Biochemist: The target is the alpha-ketoglutarate-dependent dioxygenase AlkB from Gilvimarinus: MIDRDGRAVHFGQWLPDHEASNYFDVLRDTLRWEQNLISMYGKTVPIPRLNAWYGDAGSRYQYSGASFTPFPWTPELFALKQQLERFSHCRFNSVLANLYRDGNDSVAWHSDDEPELGPEPAIASVSLGQTRRFTLKHKRDKQQVALDLAHGDLLLMTGALQKNWVHQLAKTRSAHRPRINLTFRWVYPKS

The starting design is a 63-residue minibinder: QMSLSELLMKSLAKQHVGSDNFKVEEVEVDGEKKFFAISADATPEQVEEAKKAAKELYKELNQ

Predicted starting complex, target first:
Amino acid sequence: MIDRDGRAVHFGQWLPDHEASNYFDVLRDTLRWEQNLISMYGKTVPIPRLNAWYGDAGSRYQYSGASFTPFPWTPELFALKQQLERFSHCRFNSVLANLYRDGNDSVAWHSDDEPELGPEPAIASVSLGQTRRFTLKHKRDKQQVALDLAHGDLLLMTGALQKNWVHQLAKTRSAHRPRINLTFRWVYPKS
Amino acid sequence: QMSLSELLMKSLAKQHVGSDNFKVEEVEVDGEKKFFAISADATPEQVEEAKKAAKELYKELNQ
Repeated sequence: MIDRDGRAVHFGQWLPDHEASNYFDVLRDTLRWEQNLISMYGKTVPIPRLNAWYGDAGSRYQYSGASFTPFPWTPELFALKQQLERFSHCRFNSVLANLYRDGNDSVAWHSDDEPELGPEPAIASVSLGQTRRFTLKHKRDKQQVALDLAHGDLLLMTGALQKNWVHQLAKTRSAHRPRINLTFRWVYPKS
Repeated sequence: QMSLSELLMKSLAKQHVGSDNFKVEEVEVDGEKKFFAISADATPEQVEEAKKAAKELYKELNQ
């Protein structure tokens, strides 16, 4: 799929449709969804999507504080983590769940390049529900690659991808159903 | 005590505006601690105004 200045591989129907639908229903109804806020220039606005953060609490590898963010793995998220680790041969200690309620919810151009993710993070992105167009753009020559991430799809991002590419999920009038994205990552302890 | 919460909030701010020049602030809403991202250059007055707005918004979102 992408094998230039990083690697991105799209696996269609990585979860069979029935299994993906079961995960969607359970996660939609059980995760602790919140809408986070950002303040700029005296204006405070909600970020246009809901989030829930799960993972290893007090993990020996990350030594994260006793904060209840992230929440401990649910059985469903832990099962997916294990499937992903077996499939990808990568390890994950956290998952950020994003709920895009409809096409008015989005995420702007960015990279997952925080220092706490390491220099070449392996990121597994599982999509459930509404198909949404996901676009990657090369930071220097602006080449774009568009992927339709459908129900049960896996996107595995590795190598220098976060260093050299940005990605987004644009608003669209054609998306009317919710989409859940599960982004599995390894978070190293801060400093 | 907010190292992972700070990471999440800074990541969400970067994803929203394309910059991570933000800091994390805390408010209490109905006995629960909530966090939000604010421009790192915000003055103490701007922080206090943002906290007031954040408390009201969190109440609306929790309806």

Where do they meet?

Structural biologist: The binder's second strand pairs with the target strand carrying Leu37 and Ser39, and its second helix lies alongside. Its first helix runs across target Trp53, Asn36 and Ile47 and reaches an acidic loop containing Asp113 and Glu114. Every structure and effect here is a prediction, with no binding measurements behind it.

Biochemist: What does L4G+S39E do?

Structural biologist: It is predicted to be advantageous and becomes the working design. In the first helix, Gly4 gives up most of leucine's contact with target Trp53 and Pro70. On the second strand, binder Ser39 made backbone hydrogen bonds with target Ser39; glutamate instead lies against target Met40 and hydrogen-bonds to the Tyr41 backbone. Its longer reach may explain the gain, but neither mutation is isolated.

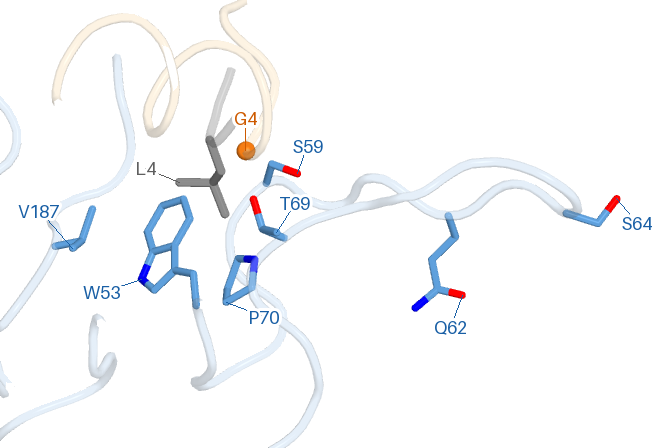
L4G near target Trp53, Thr69 and Pro70, with the old side chain gray, the new one orange and target residues blue. Dashes in these pictures mark polar contacts in a single prediction; the discussion ignores those that don't recur across predictions.

Biochemist: And L12I+L61A?

Structural biologist: The pair is predicted to be damaging. Ile12, in the first helix, keeps target Asn36 and Ile47 but loses Asn51. In the second helix, Ala61 cannot reach target Gln35, and binder Leu57 slips off target Val45. Either helix could be responsible.

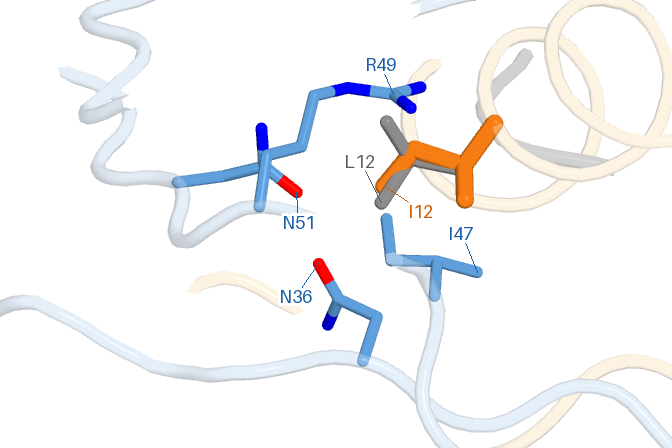
L12I beside target Asn36, Ile47, Arg49 and Asn51.

Biochemist: How does K34H fare?

Structural biologist: It is predicted to be tolerated, with no real change. Lys34, on the binder's second strand, forms a salt bridge with target Glu34, while histidine makes no lasting contact. That bridge seems dispensable, and the working design stands.

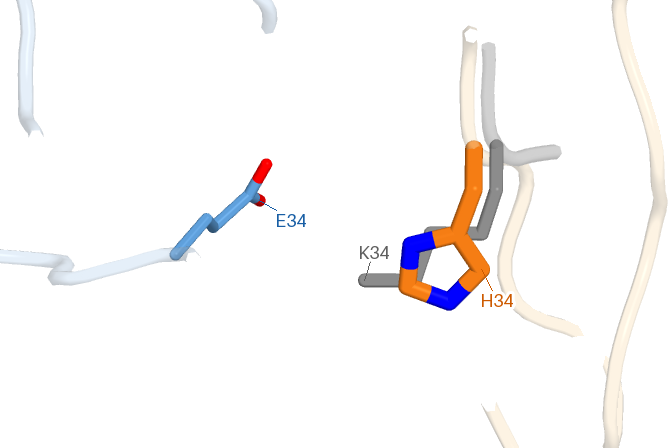
K34H beside target Glu34.

Biochemist: What about Q1E, at the binder's N-terminus?

Structural biologist: The prediction is neutral. Glutamine only grazes target Arg60 and Lys190, whereas glutamate forms a salt bridge with Arg60. An exposed charge pair competes with water, which may explain why it adds nothing. Gln1 stays.

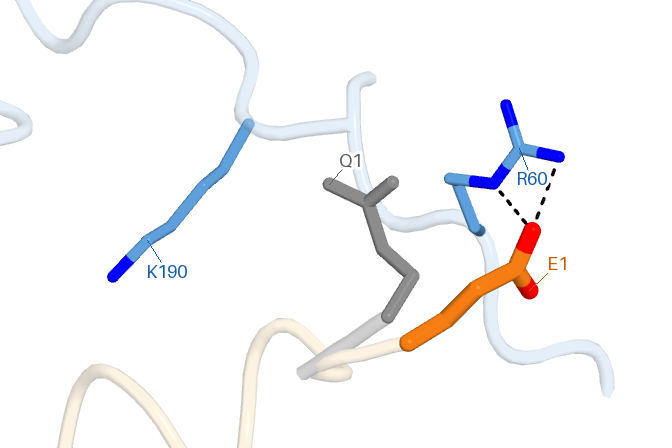
Q1E near target Arg60 and Lys190.

Biochemist: And L12Q?

Structural biologist: This is predicted to be tolerated, without a gain, so leucine remains. Gln12 keeps target Ile47 and trades Asn36 and Asn51 for a hydrogen bond to Arg49. The polar bond may offset the lost packing.

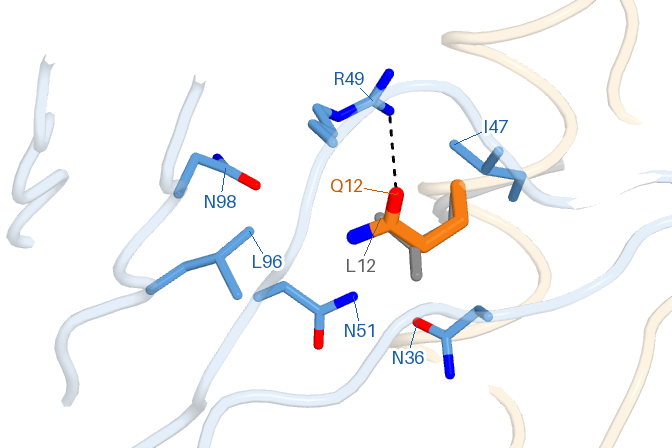
L12Q among target Asn36, Ile47, Arg49 and Asn51.

Biochemist: What happens with F22N+E39R?

Structural biologist: Together they are predicted to be damaging. Phe22, on the first strand, covers target Ile38 and Met40; the small, polar asparagine merely brushes Met40. Binder Arg39 still meets Met40 but lacks glutamate's bond to the target Tyr41 backbone. Both losses are plausible causes.

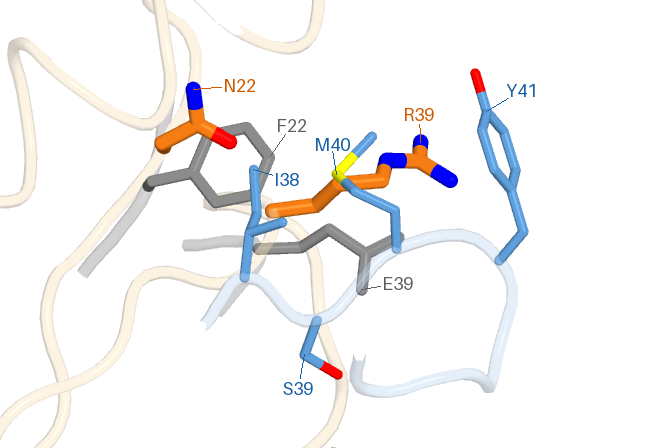
E39R and F22N near target Ile38, Ser39, Met40 and Tyr41.

Biochemist: What of M9Y+A53S?

Structural biologist: This variant is predicted to be advantageous, and both mutations enter the working design. In the first helix, Tyr9 keeps methionine's contact with target Asn36 and adds a hydrogen bond to it, although binder Leu12 loses target Asn51. Ser53, in the second helix, only skims target Thr44, as alanine did. Tyrosine is the likelier contributor, though that is an inference.

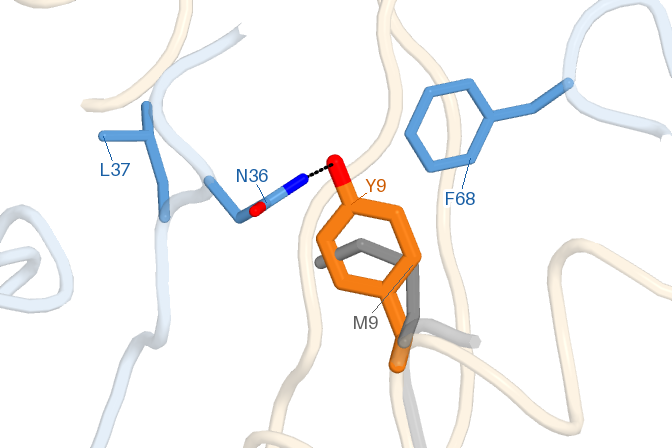
M9Y beside target Asn36, Leu37 and Phe68.

Biochemist: Does Q63N matter?

Structural biologist: It is predicted to make no real difference and is not kept. Neither amide at the binder's C-terminus makes steady contact with the target.

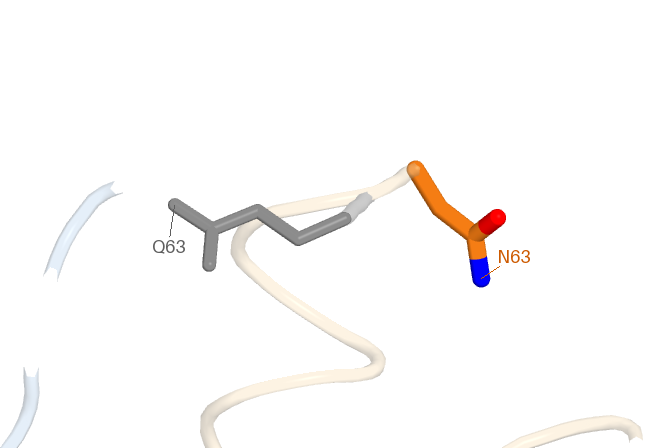
Q63N, with the old binder laid onto the new pose and no target residue close enough to draw.

Biochemist: How about I38Y+S53G?

Structural biologist: That combination is predicted to be damaging. Binder Ile38, on the pairing strand, rests against target Ser39. Tyrosine scarcely reaches that serine, and binder Phe36 loses it too, though His16 gains target Ile47. Gly53 remains marginal to target Thr44, but glycine can loosen a helix, so either mutation could contribute.

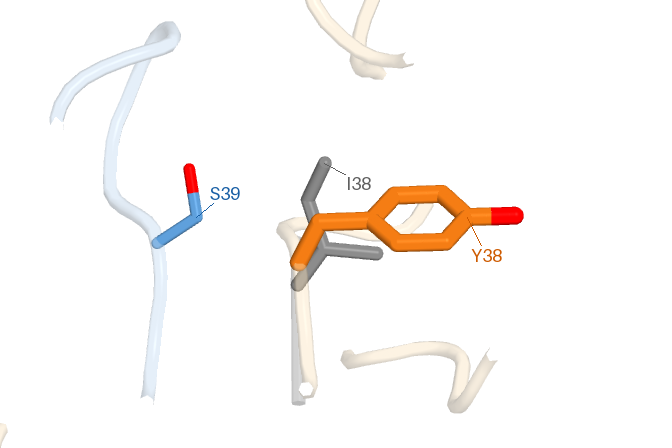
I38Y beside target Ser39.

Biochemist: And S5T, in the first helix?

Structural biologist: On its own it is predicted to be advantageous, and it joins the working design. Serine only grazes target Phe68 and Thr69, while threonine settles against Phe68. Its extra methyl group probably gives the aromatic ring a nonpolar partner.

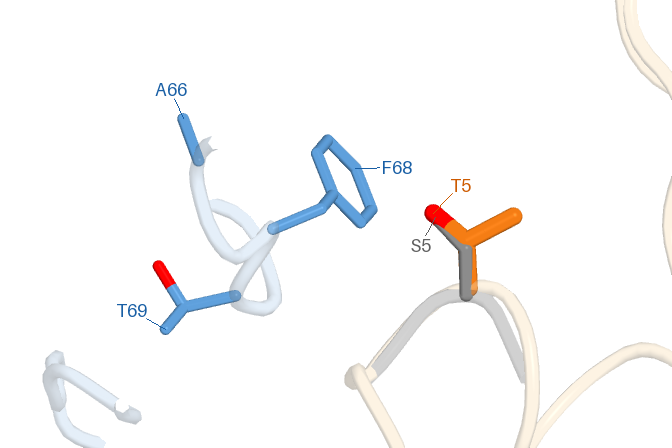
S5T near target Ala66, Phe68 and Thr69.

Biochemist: What does I38S do?

Structural biologist: This single mutation is predicted to be damaging. Binder Ser38 largely loses target Ser39, and new hydrogen bonds from binder Thr5 to target Ser67 and from the binder Ala50 backbone to target Thr44 do not compensate. Since tyrosine also loses this contact, isoleucine's compact, beta-branched shape seems to suit the strand.

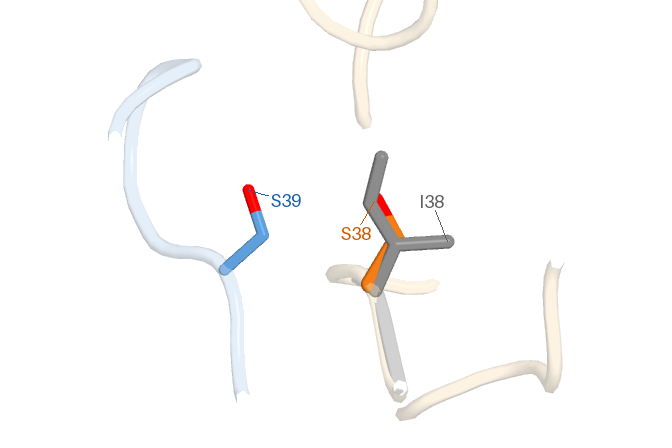
I38S beside target Ser39.

Biochemist: And Y9M+S11L?

Structural biologist: The predicted effect is damaging. Met9 still touches target Asn36, but without the hydrogen bond. Leu11, also in the first helix, puts a hydrocarbon against target Glu114 where serine donated a hydrogen bond. Binder Lys14 loses its bond to the target Ser111 backbone, and binder Asp20 approaches the like-charged Glu114. The polar network appears weakened, but the blame cannot be divided.

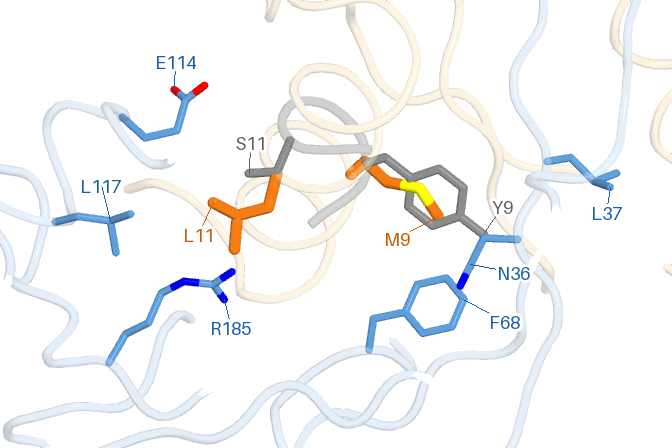
Y9M and S11L near target Asn36, Phe68, Glu114 and Arg185.

Biochemist: Where does L12F+L61I come out?

Structural biologist: It is predicted to be severely damaging. Phe12 keeps target Asn36 and Ile47 and adds Asn51, while Ile61 has only glancing contact with target Gln35 and Leu37. The contacts alone do not explain so large a drop. The ring may crowd its site, but this variant also shares the loss of Leu61 with the damaging L12I+L61A.

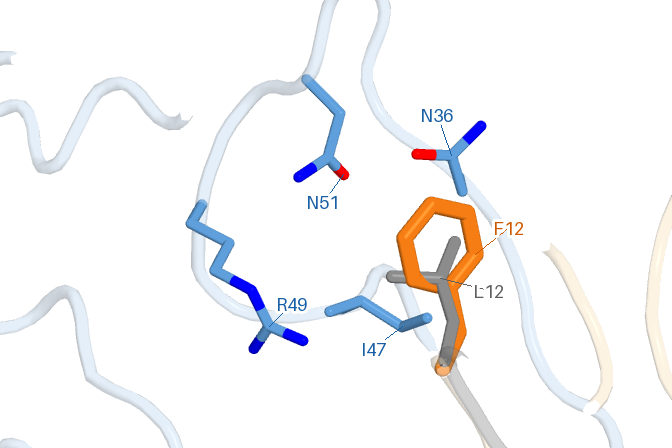
L12F among target Asn36, Ile47, Arg49 and Asn51.

Biochemist: What about M2Y+H16L?

Structural biologist: These are predicted to be tolerated, leaving the working design unchanged. Near the N-terminus, methionine skims target Glu116 and Lys190, whereas Tyr2 lies against Val187. In the first helix, Leu16 extends histidine's contact with target Ile38 to Met40 and Ile47. Leucine suits that nonpolar patch, yet the extra contacts bring no net gain.

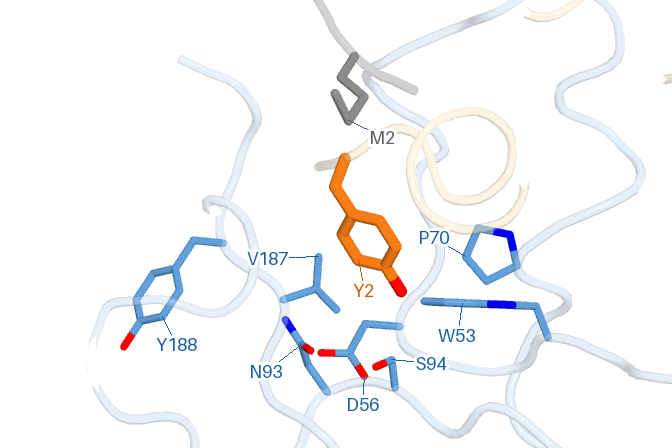
M2Y near target Trp53, Val187 and Tyr188, with the old binder laid onto the new pose.

Biochemist: And Q1N+F36Y?

Structural biologist: The prediction is essentially unchanged, and neither is carried forward. Asn1 drops glutamine's faint contact with target Lys190. On the pairing strand, Tyr36 keeps target Leu37 but loses Ser39, while binder Phe35 picks up target Phe68. Either ring seems able to cover Leu37.

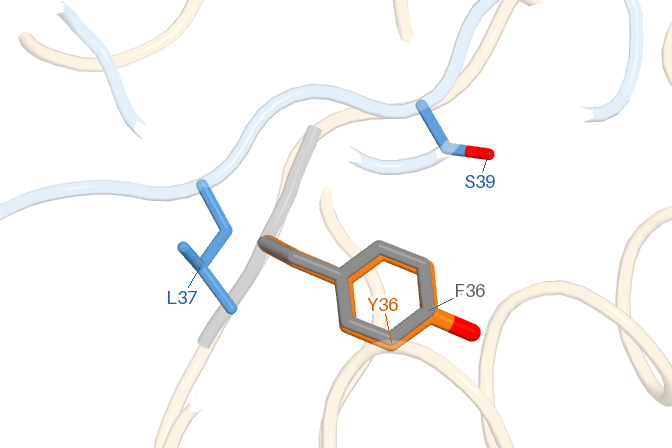
F36Y beside target Leu37 and Ser39.

Biochemist: How does Y9T+A37M fare?

Structural biologist: It is predicted to be damaging. The short Thr9 loses target Asn36 and only brushes Phe68. Met37 preserves alanine's backbone pairing with target Leu37 and Ser39 and adds contact with target Ile38 and Ile47. Meanwhile, binder Lys14 loses its links to target Ser111 and Glu114. Losing tyrosine could be the cause, or methionine's bulk could displace the first helix.

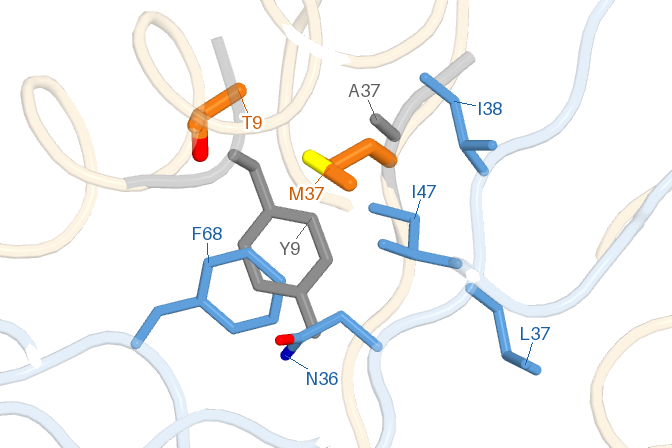
A37M and Y9T near target Asn36, Leu37, Ile38, Ile47 and Phe68.

Biochemist: Which design is best overall?

Structural biologist: The one carrying L4G+S5T+M9Y+S39E+A53S, predicted to be far better than the start, with a confidently modelled interface: QMSGTELLYKSLAKQHVGSDNFKVEEVEVDGEKKFFAIEADATPEQVEEAKKSAKELYKELNQ

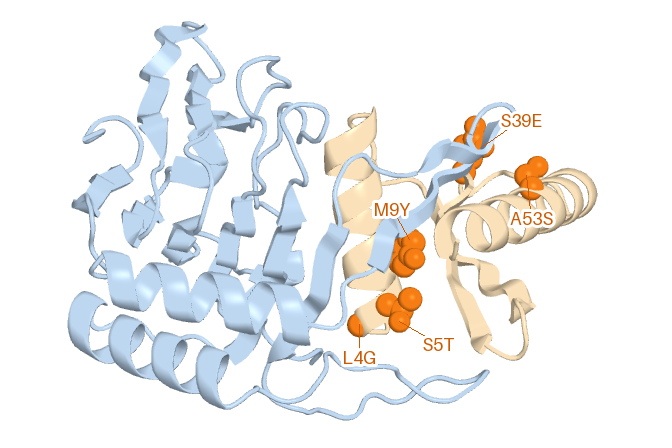
The whole final complex, with the target pale blue, the binder pale orange and side chains that differ from the start as orange spheres.

Biochemist: So what does this target want from a binder?

Structural biologist: The predictions favor a strand paired with target Leu37 and Ser39 through binder Ala37, flanked by an aromatic residue at 36 and isoleucine at 38. In the first helix, they favor threonine at 5 against target Phe68. Among binder positions, only 5 and 38 show a gain or loss from a lone mutation.

Paired mutations suggest tyrosine at 9 for target Asn36, glutamate at 39 for the target Tyr41 backbone, phenylalanine at 22 over target Ile38 and Met40, and leucine at 61 against target Gln35. They also favor keeping binder Ser11 and Lys14 as polar partners for the acidic loop. Binder position 12 accepts leucine or glutamine, and 4 needs no large side chain.

The predictions argue against serine at binder position 38 and, less certainly, against tyrosine there, a ring at 12, a hydrocarbon at 11 or replacing Leu61. Peripheral salt bridges and changes at the chain ends offer little predicted benefit.